The target was a HicB family antitoxin from a type II toxin-antitoxin system of Acidobacteriota. Its binding site combined a helical face, bearing hydrophobic and acidic side chains, with a neighbouring patch of strands.

Target sequence: MKNHVFNIVVEEDEHEDGRPAFRAYCPALESMGAATWGDTREEAIKHIGEVLHIIVDELSEEGKEIPPDALISSTRSSAVSVSV

Starting nanobody sequence: QVQLQESGGGLVQAGGSLRLSCAASGRISNFLVVGWYRQAPGKERELVATIYKLGGLNYADSVRGRFTIARDNAKNTVYLQMNSLNPEDTAVYYCNARGSDRSRPGLADYWGQGTQVTVSS

All structures and outcomes here came from computation, and no affinity was measured. Residues are numbered sequentially along each chain, not by an antibody scheme.

In the starting model, the binder's Leu32 and Val33 in CDR1 rested against the helical face around target Ile54. The CDR2 backbone formed hydrogen bonds with target Glu58, while CDR3 reached across the strands, where its Arg102 made a salt bridge with target Asp13. Each step mutated the baseline, meaning the best binder so far, initially the starting nanobody.

Step 1 changed leucine 32 to isoleucine, serine 103 to glycine, arginine 104 to alanine and proline 105 to phenylalanine. Bearing these mutations, the binder was predicted to bind far less strongly. Its Leu32 had nestled against target Val51, Ile54 and Ile55, but the variant could not be placed reliably, so its new contacts were unknown.

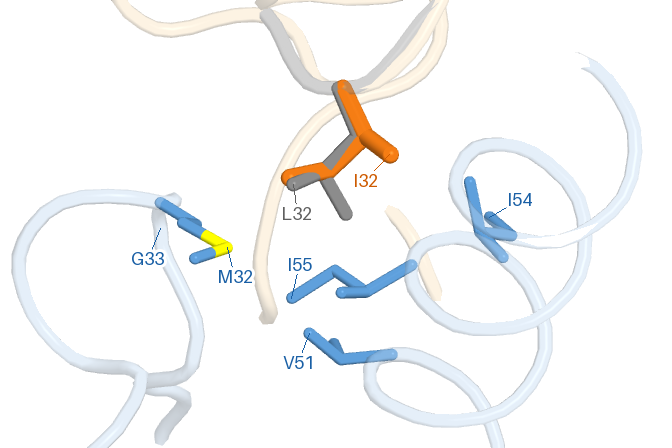
Leucine 32 to isoleucine, overlaid on the earlier pose, with the old side chain gray, the new one orange and target residues, including Val51, Ile54 and Ile55, blue. Throughout, dashed lines are the polar contacts of just the one model drawn; some don't hold up in repeat predictions, and the text doesn't count them.

Step 2, valine 33 to isoleucine with proline 105 to valine, gave what was expected to be a far worse binder. In CDR3, Pro105 had lain against target His15 and Gly38. Losing its ring may have loosened the loop, but no dependable complex emerged to show this.

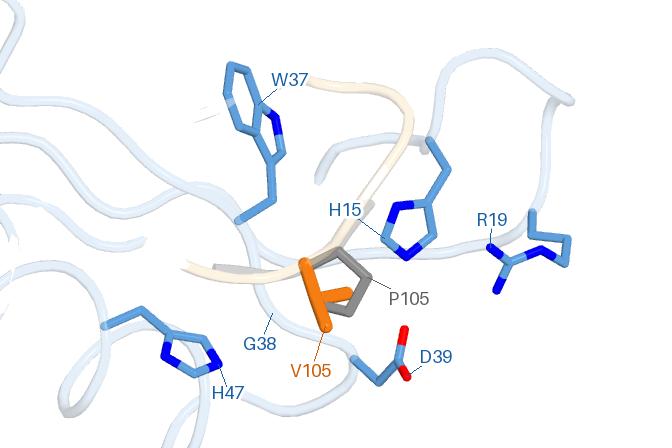
Proline 105 to valine, with target His15, Trp37 and Gly38.

Step 3 changed leucine 54 to valine, aspartate 101 to glutamate, arginine 102 to tyrosine and glycine 106 to glutamine. Predicted affinity fell far below the baseline. Tyrosine could not supply the charge that binder Arg102 had offered target Asp13, one possible cause in a variant whose position remained uncertain.

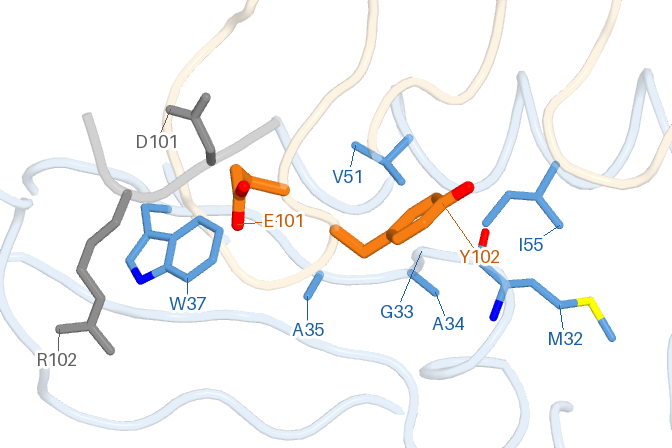
Arginine 102 to tyrosine and aspartate 101 to glutamate, overlaid on the earlier pose, with target Met32, Ala35 and Trp37.

Step 4 changed glycine 55 to leucine, leucine 57 to valine, aspartate 101 to serine and glycine 106 to lysine. The effect was to reduce modelled binding greatly, leaving no trustworthy arrangement. Both binder glycines had made backbone hydrogen bonds, Gly55 to target Glu58 and Gly106 to target Trp37, and large side chains may have hindered such close approaches.

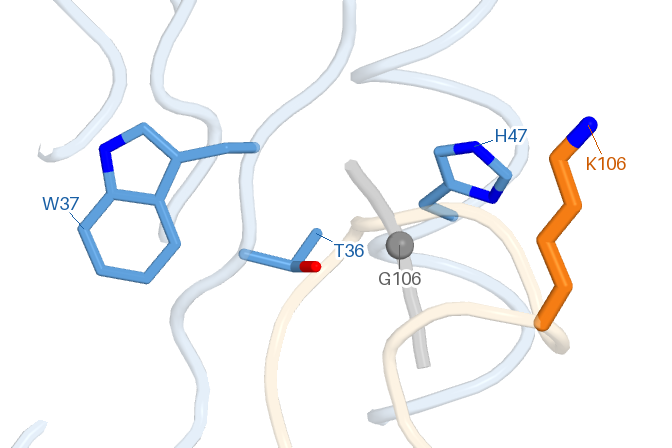
Glycine 106 to lysine, overlaid on the earlier pose, with target Thr36, Trp37 and His47.

In step 5, valine 34 to methionine, glycine 56 to arginine, proline 105 to arginine and aspartate 109 to asparagine were together predicted to weaken binding severely. The binder's Gly56 had bonded through its backbone to target Glu58 and Glu62, whereas its Val34 and Asp109 had lacked steady contacts. Arginine might seem suited to those acids, but no reliable structure supported the pairing.

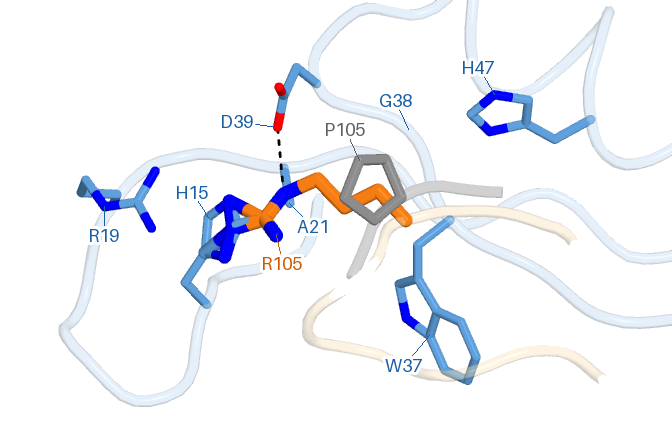
Proline 105 to arginine, with target His15, Trp37 and Asp39.

For step 6, leucine 32 to tyrosine with arginine 102 to leucine, the result was a large loss in computed binding. The pair put a bulky ring at a hydrophobic CDR1 contact and removed the CDR3 charge facing target Asp13. Either could have mattered, as the new geometry was unresolved.

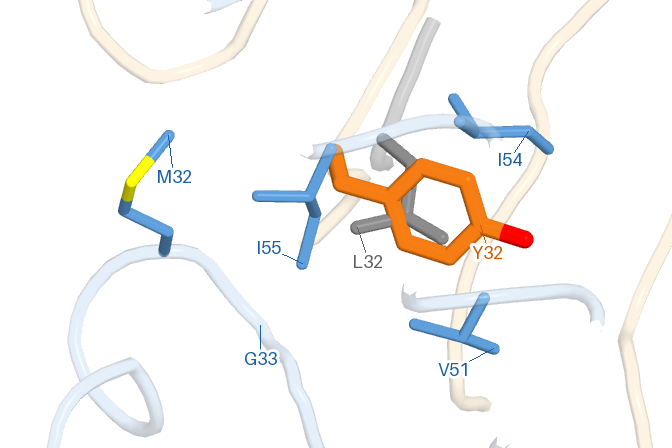
Leucine 32 to tyrosine, with target Gly33, Val51 and Ile54.

Bearing leucine 54 to isoleucine and aspartate 101 to glutamate, the binder of step 7 was predicted to bind less strongly. Its Ile54 kept the leucine's contacts with target Met32 and Glu58 and also reached Glu62, while its Glu101 only grazed target Trp37, as the aspartate had. CDR3 even gained hydrogen bonds, so the contacts did not explain the decline.

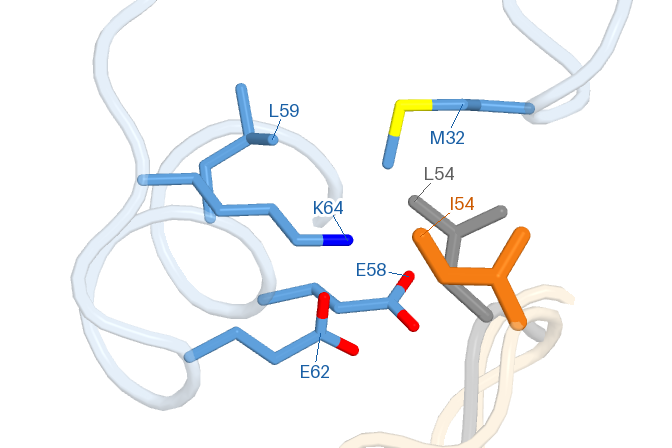
Leucine 54 to isoleucine, with target Met32, Glu58 and Glu62.

Step 8, leucine 57 to isoleucine with serine 103 to alanine, yielded a binder predicted to be worse. Both positions skimmed the target before and after. Nearby, however, binder Arg102 lost its backbone hydrogen bond with target Glu16 and its packing against Glu16 and Trp37, which perhaps outweighed new contacts elsewhere in CDR3.

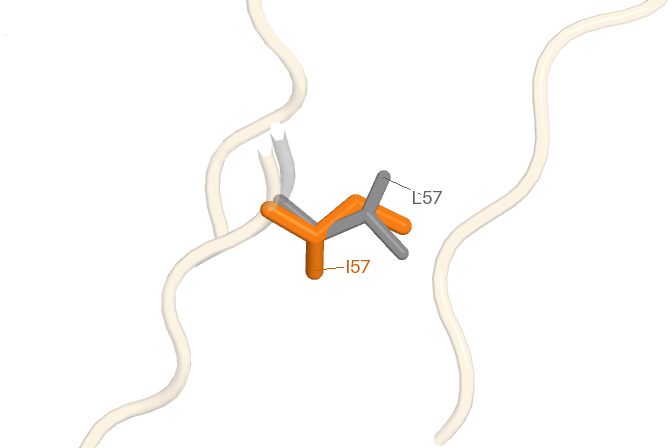
Leucine 57 to isoleucine, with no target residue near enough to draw.

Step 9 changed leucine 32 to tyrosine, tyrosine 52 to phenylalanine, glycine 56 to arginine and arginine 102 to leucine. Computed affinity decreased sharply, and no credible complex was found. The variant repeated the pair from step 6, and the added CDR2 mutations, at positions that had faced target Glu58, did not rescue it.

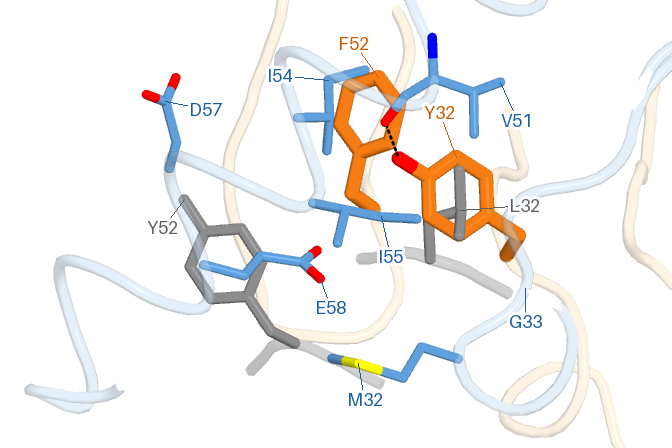
Leucine 32 to tyrosine and tyrosine 52 to phenylalanine, with target Val51, Ile54 and Glu58.

Step 10 changed tyrosine 52 to histidine and leucine 54 to valine, which greatly reduced predicted binding. In CDR2, Tyr52 had leaned on target Ile54 and Glu58, and Leu54 on target Met32 and Glu58. The shorter replacements may have lacked reach, although the model was too uncertain to tell.

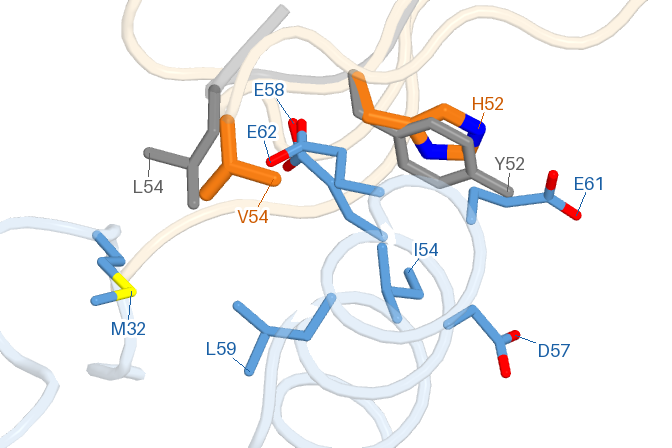
Tyrosine 52 to histidine and leucine 54 to valine, overlaid on the earlier pose, with target Met32, Ile54 and Glu58.

In step 11, tyrosine 52 to arginine, serine 100 to leucine, arginine 102 to glycine and leucine 107 to isoleucine were predicted to weaken binding drastically. All had contacted the target, and glycine could not retain the salt bridge to target Asp13. Without a settled structure, the cause remained open. The starting nanobody was still the baseline.

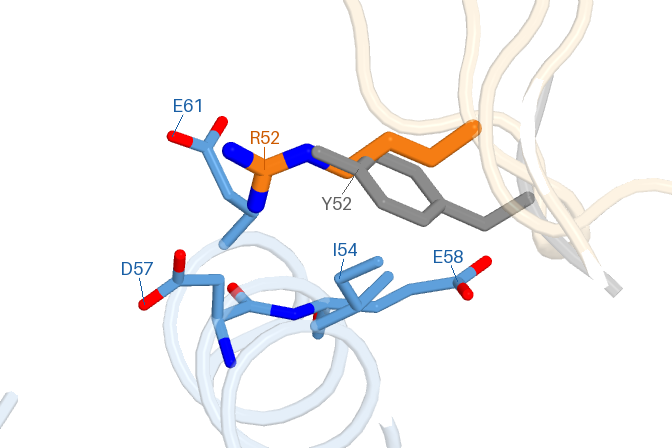
Tyrosine 52 to arginine, with target Ile54, Asp57, Glu58 and Glu61.

For step 12, glycine 56 to alanine with arginine 102 to lysine, the result was a gain in predicted binding. Binder Ala56 kept the backbone hydrogen bond to target Glu58, lost that to Glu62, and packed against both. Binder Lys102 preserved the salt bridge with target Asp13, exchanging a hydrogen bond to target Glu14 for packing against His15. A little extra packing with the charge conserved may explain the gain, though neither mutation was tested alone. This variant became the baseline.

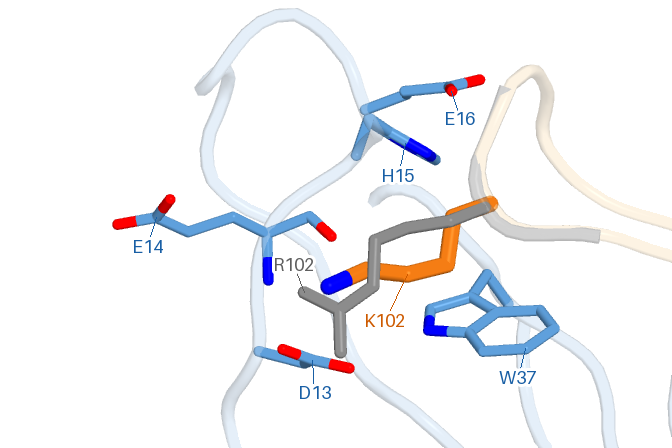
Arginine 102 to lysine, with target Asp13, His15, Glu16 and Trp37.

Bearing tyrosine 52 to lysine and proline 105 to methionine, the binder of step 13 was predicted to bind more strongly. Its Lys52 gave up the tyrosine's packing against target Ile54 and Asp57, stayed against Glu58 and formed a salt bridge with Glu61. Where proline had covered target His15 and Gly38, the long, flexible methionine also reached Ala21, Trp37 and Asp39, and its backbone bonded to target His47. Charge pairing and fuller coverage of the strands plausibly outweighed packing lost elsewhere on the helix. Both mutations were carried forward.

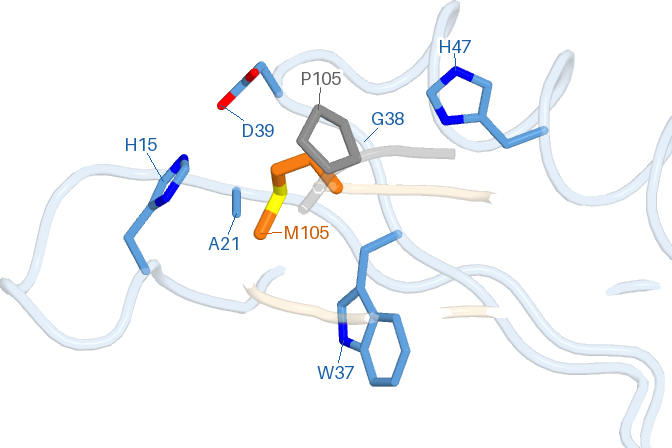
Proline 105 to methionine, with target His15, Ala21, Trp37 and His47.

Step 14 changed leucine 32 to isoleucine, valine 33 to isoleucine, glycine 106 to alanine and leucine 107 to isoleucine, giving a binder expected to be far worse. Its Ile32 lost the leucine's contact with target Ile55, while its Ile33 settled against target Ile54. Binder Ala106 remained in light contact, and Ile107 shifted from target Ile54 to His47, Glu50 and Val51. Branching near the backbone may have suited position 32 poorly, but these modest shifts did not fully explain the loss. The baseline stood.

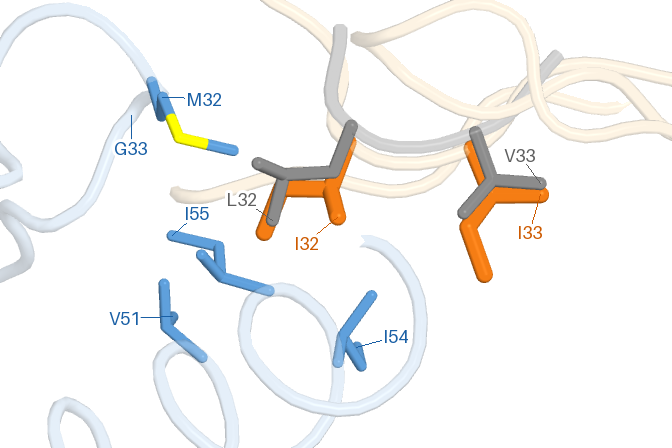
Leucine 32 to isoleucine and valine 33 to isoleucine, with target Val51, Ile54 and Ile55.

Step 15 changed valine 33 to isoleucine, arginine 98 to tyrosine, serine 100 to proline and leucine 107 to isoleucine. Predicted affinity increased, and the variant became the baseline. Binder Ile33 and Tyr98 packed against target Ile54, which their predecessors had only brushed. Binder Pro100 lost the serine's hydrogen bonds to target Ala35 and Thr36 but lay against Thr36 and Val51, while binder Ile107 moved from target Ile54 to Glu50 and Val51. Better burial of the hydrophobic helix face was a likely reason. Since both isoleucines had appeared in step 14, that loss more probably involved binder Ile32 or Ala106.

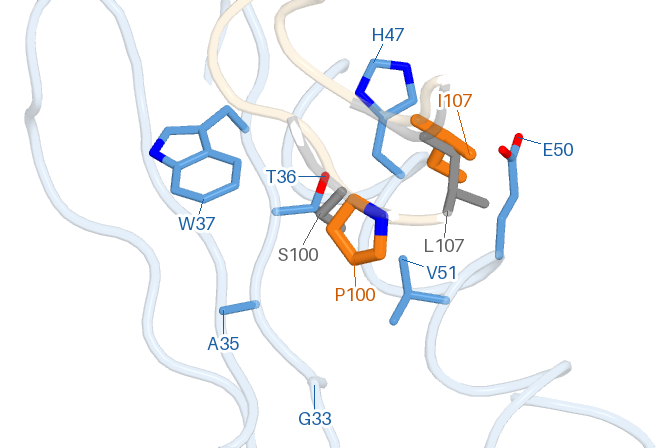
Serine 100 to proline and leucine 107 to isoleucine, with target Thr36, Glu50 and Val51.

Step 16 changed lysine 102 to arginine and methionine 105 to proline, and the effect was to reduce modelled binding. Binder Arg102 held the salt bridge to target Asp13 and added backbone hydrogen bonds, but Pro105 covered only target His15 and Gly38. Elsewhere, binder Asp101 approached the like-charged target Glu16, and binder Leu32 lost target Val51. The missing methionine contacts offered a plausible, though not isolated, cause. Neither reversal was kept.

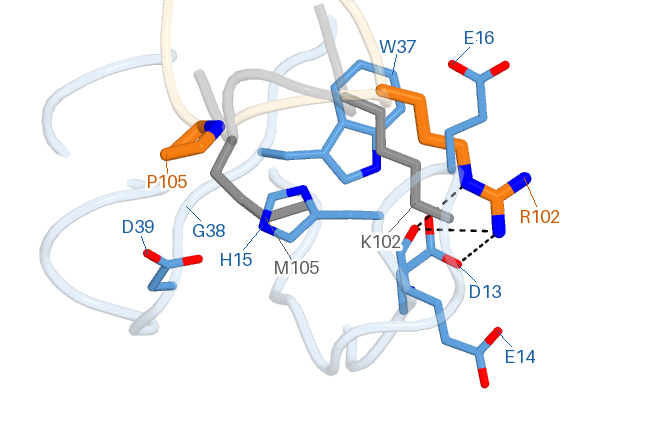
Methionine 105 to proline and lysine 102 to arginine, with target Asp13, His15 and Trp37.

In step 17, leucine 32 to tyrosine and aspartate 101 to leucine were predicted to weaken binding greatly. Binder Leu101, like the aspartate, hardly met target Trp37. Binder Tyr32 gained a hydrogen bond to the backbone of target Gly33 but lost target Ile55. The binder's Ile33 also left target Ile54, and its Gly55 and Ala56 lost their hydrogen bonds to target Glu58, suggesting that the ring had nudged both loops out of place. The baseline was retained.

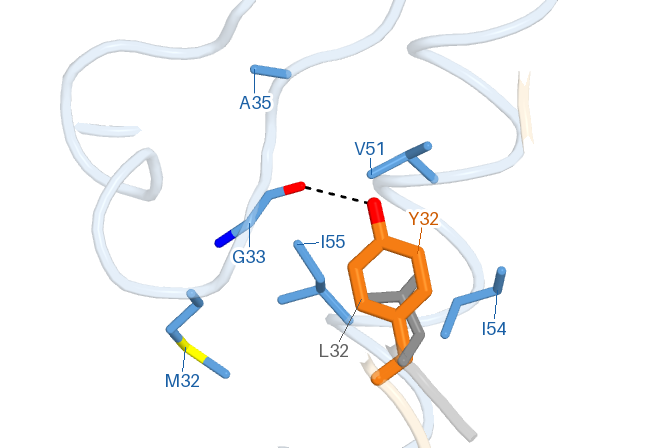
Leucine 32 to tyrosine, with target Gly33, Val51, Ile54 and Ile55.

The best design was therefore that of step 15, which also carried the mutations of steps 12 and 13. Its interface was modelled with confidence, and its predicted binding was far better than that of the starting nanobody.

Final sequence: QVQLQESGGGLVQAGGSLRLSCAASGRISNFLIVGWYRQAPGKERELVATIKKLGALNYADSVRGRFTIARDNAKNTVYLQMNSLNPEDTAVYYCNAYGPDKSRMGIADYWGQGTQVTVSS

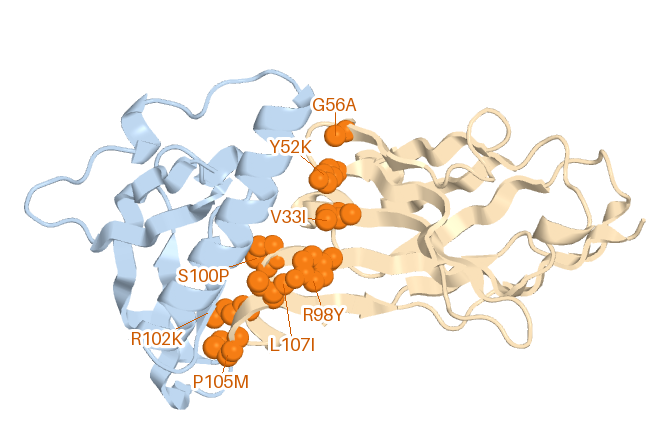
The final complex, with the target pale blue, the binder pale orange and side chains that differ from the start as orange spheres.

On the target's hydrophobic patch of Val51, Ile54 and Ile55, the predictions favored leucine at binder position 32, supported by largely nonpolar Ile33, Tyr98, Pro100 and Ile107. At the acidic end of that helix, they favored a CDR2 whose backbone bonded to target Glu58, with leucine at 54, small residues at 55 and 56, and lysine at 52 facing target Glu61. Over the strands, they favored a positive side chain at binder position 102 for target Asp13, a long, flexible, nonpolar methionine at 105, and glycine at 106.

The predictions disfavored variants with isoleucine or tyrosine at binder position 32, valine or isoleucine at 54, bulky residues at 55 or 56, an uncharged residue at 102, or a replacement for Gly106. Because every step combined mutations, these preferences applied to the combinations tested and were only inferred for single residues.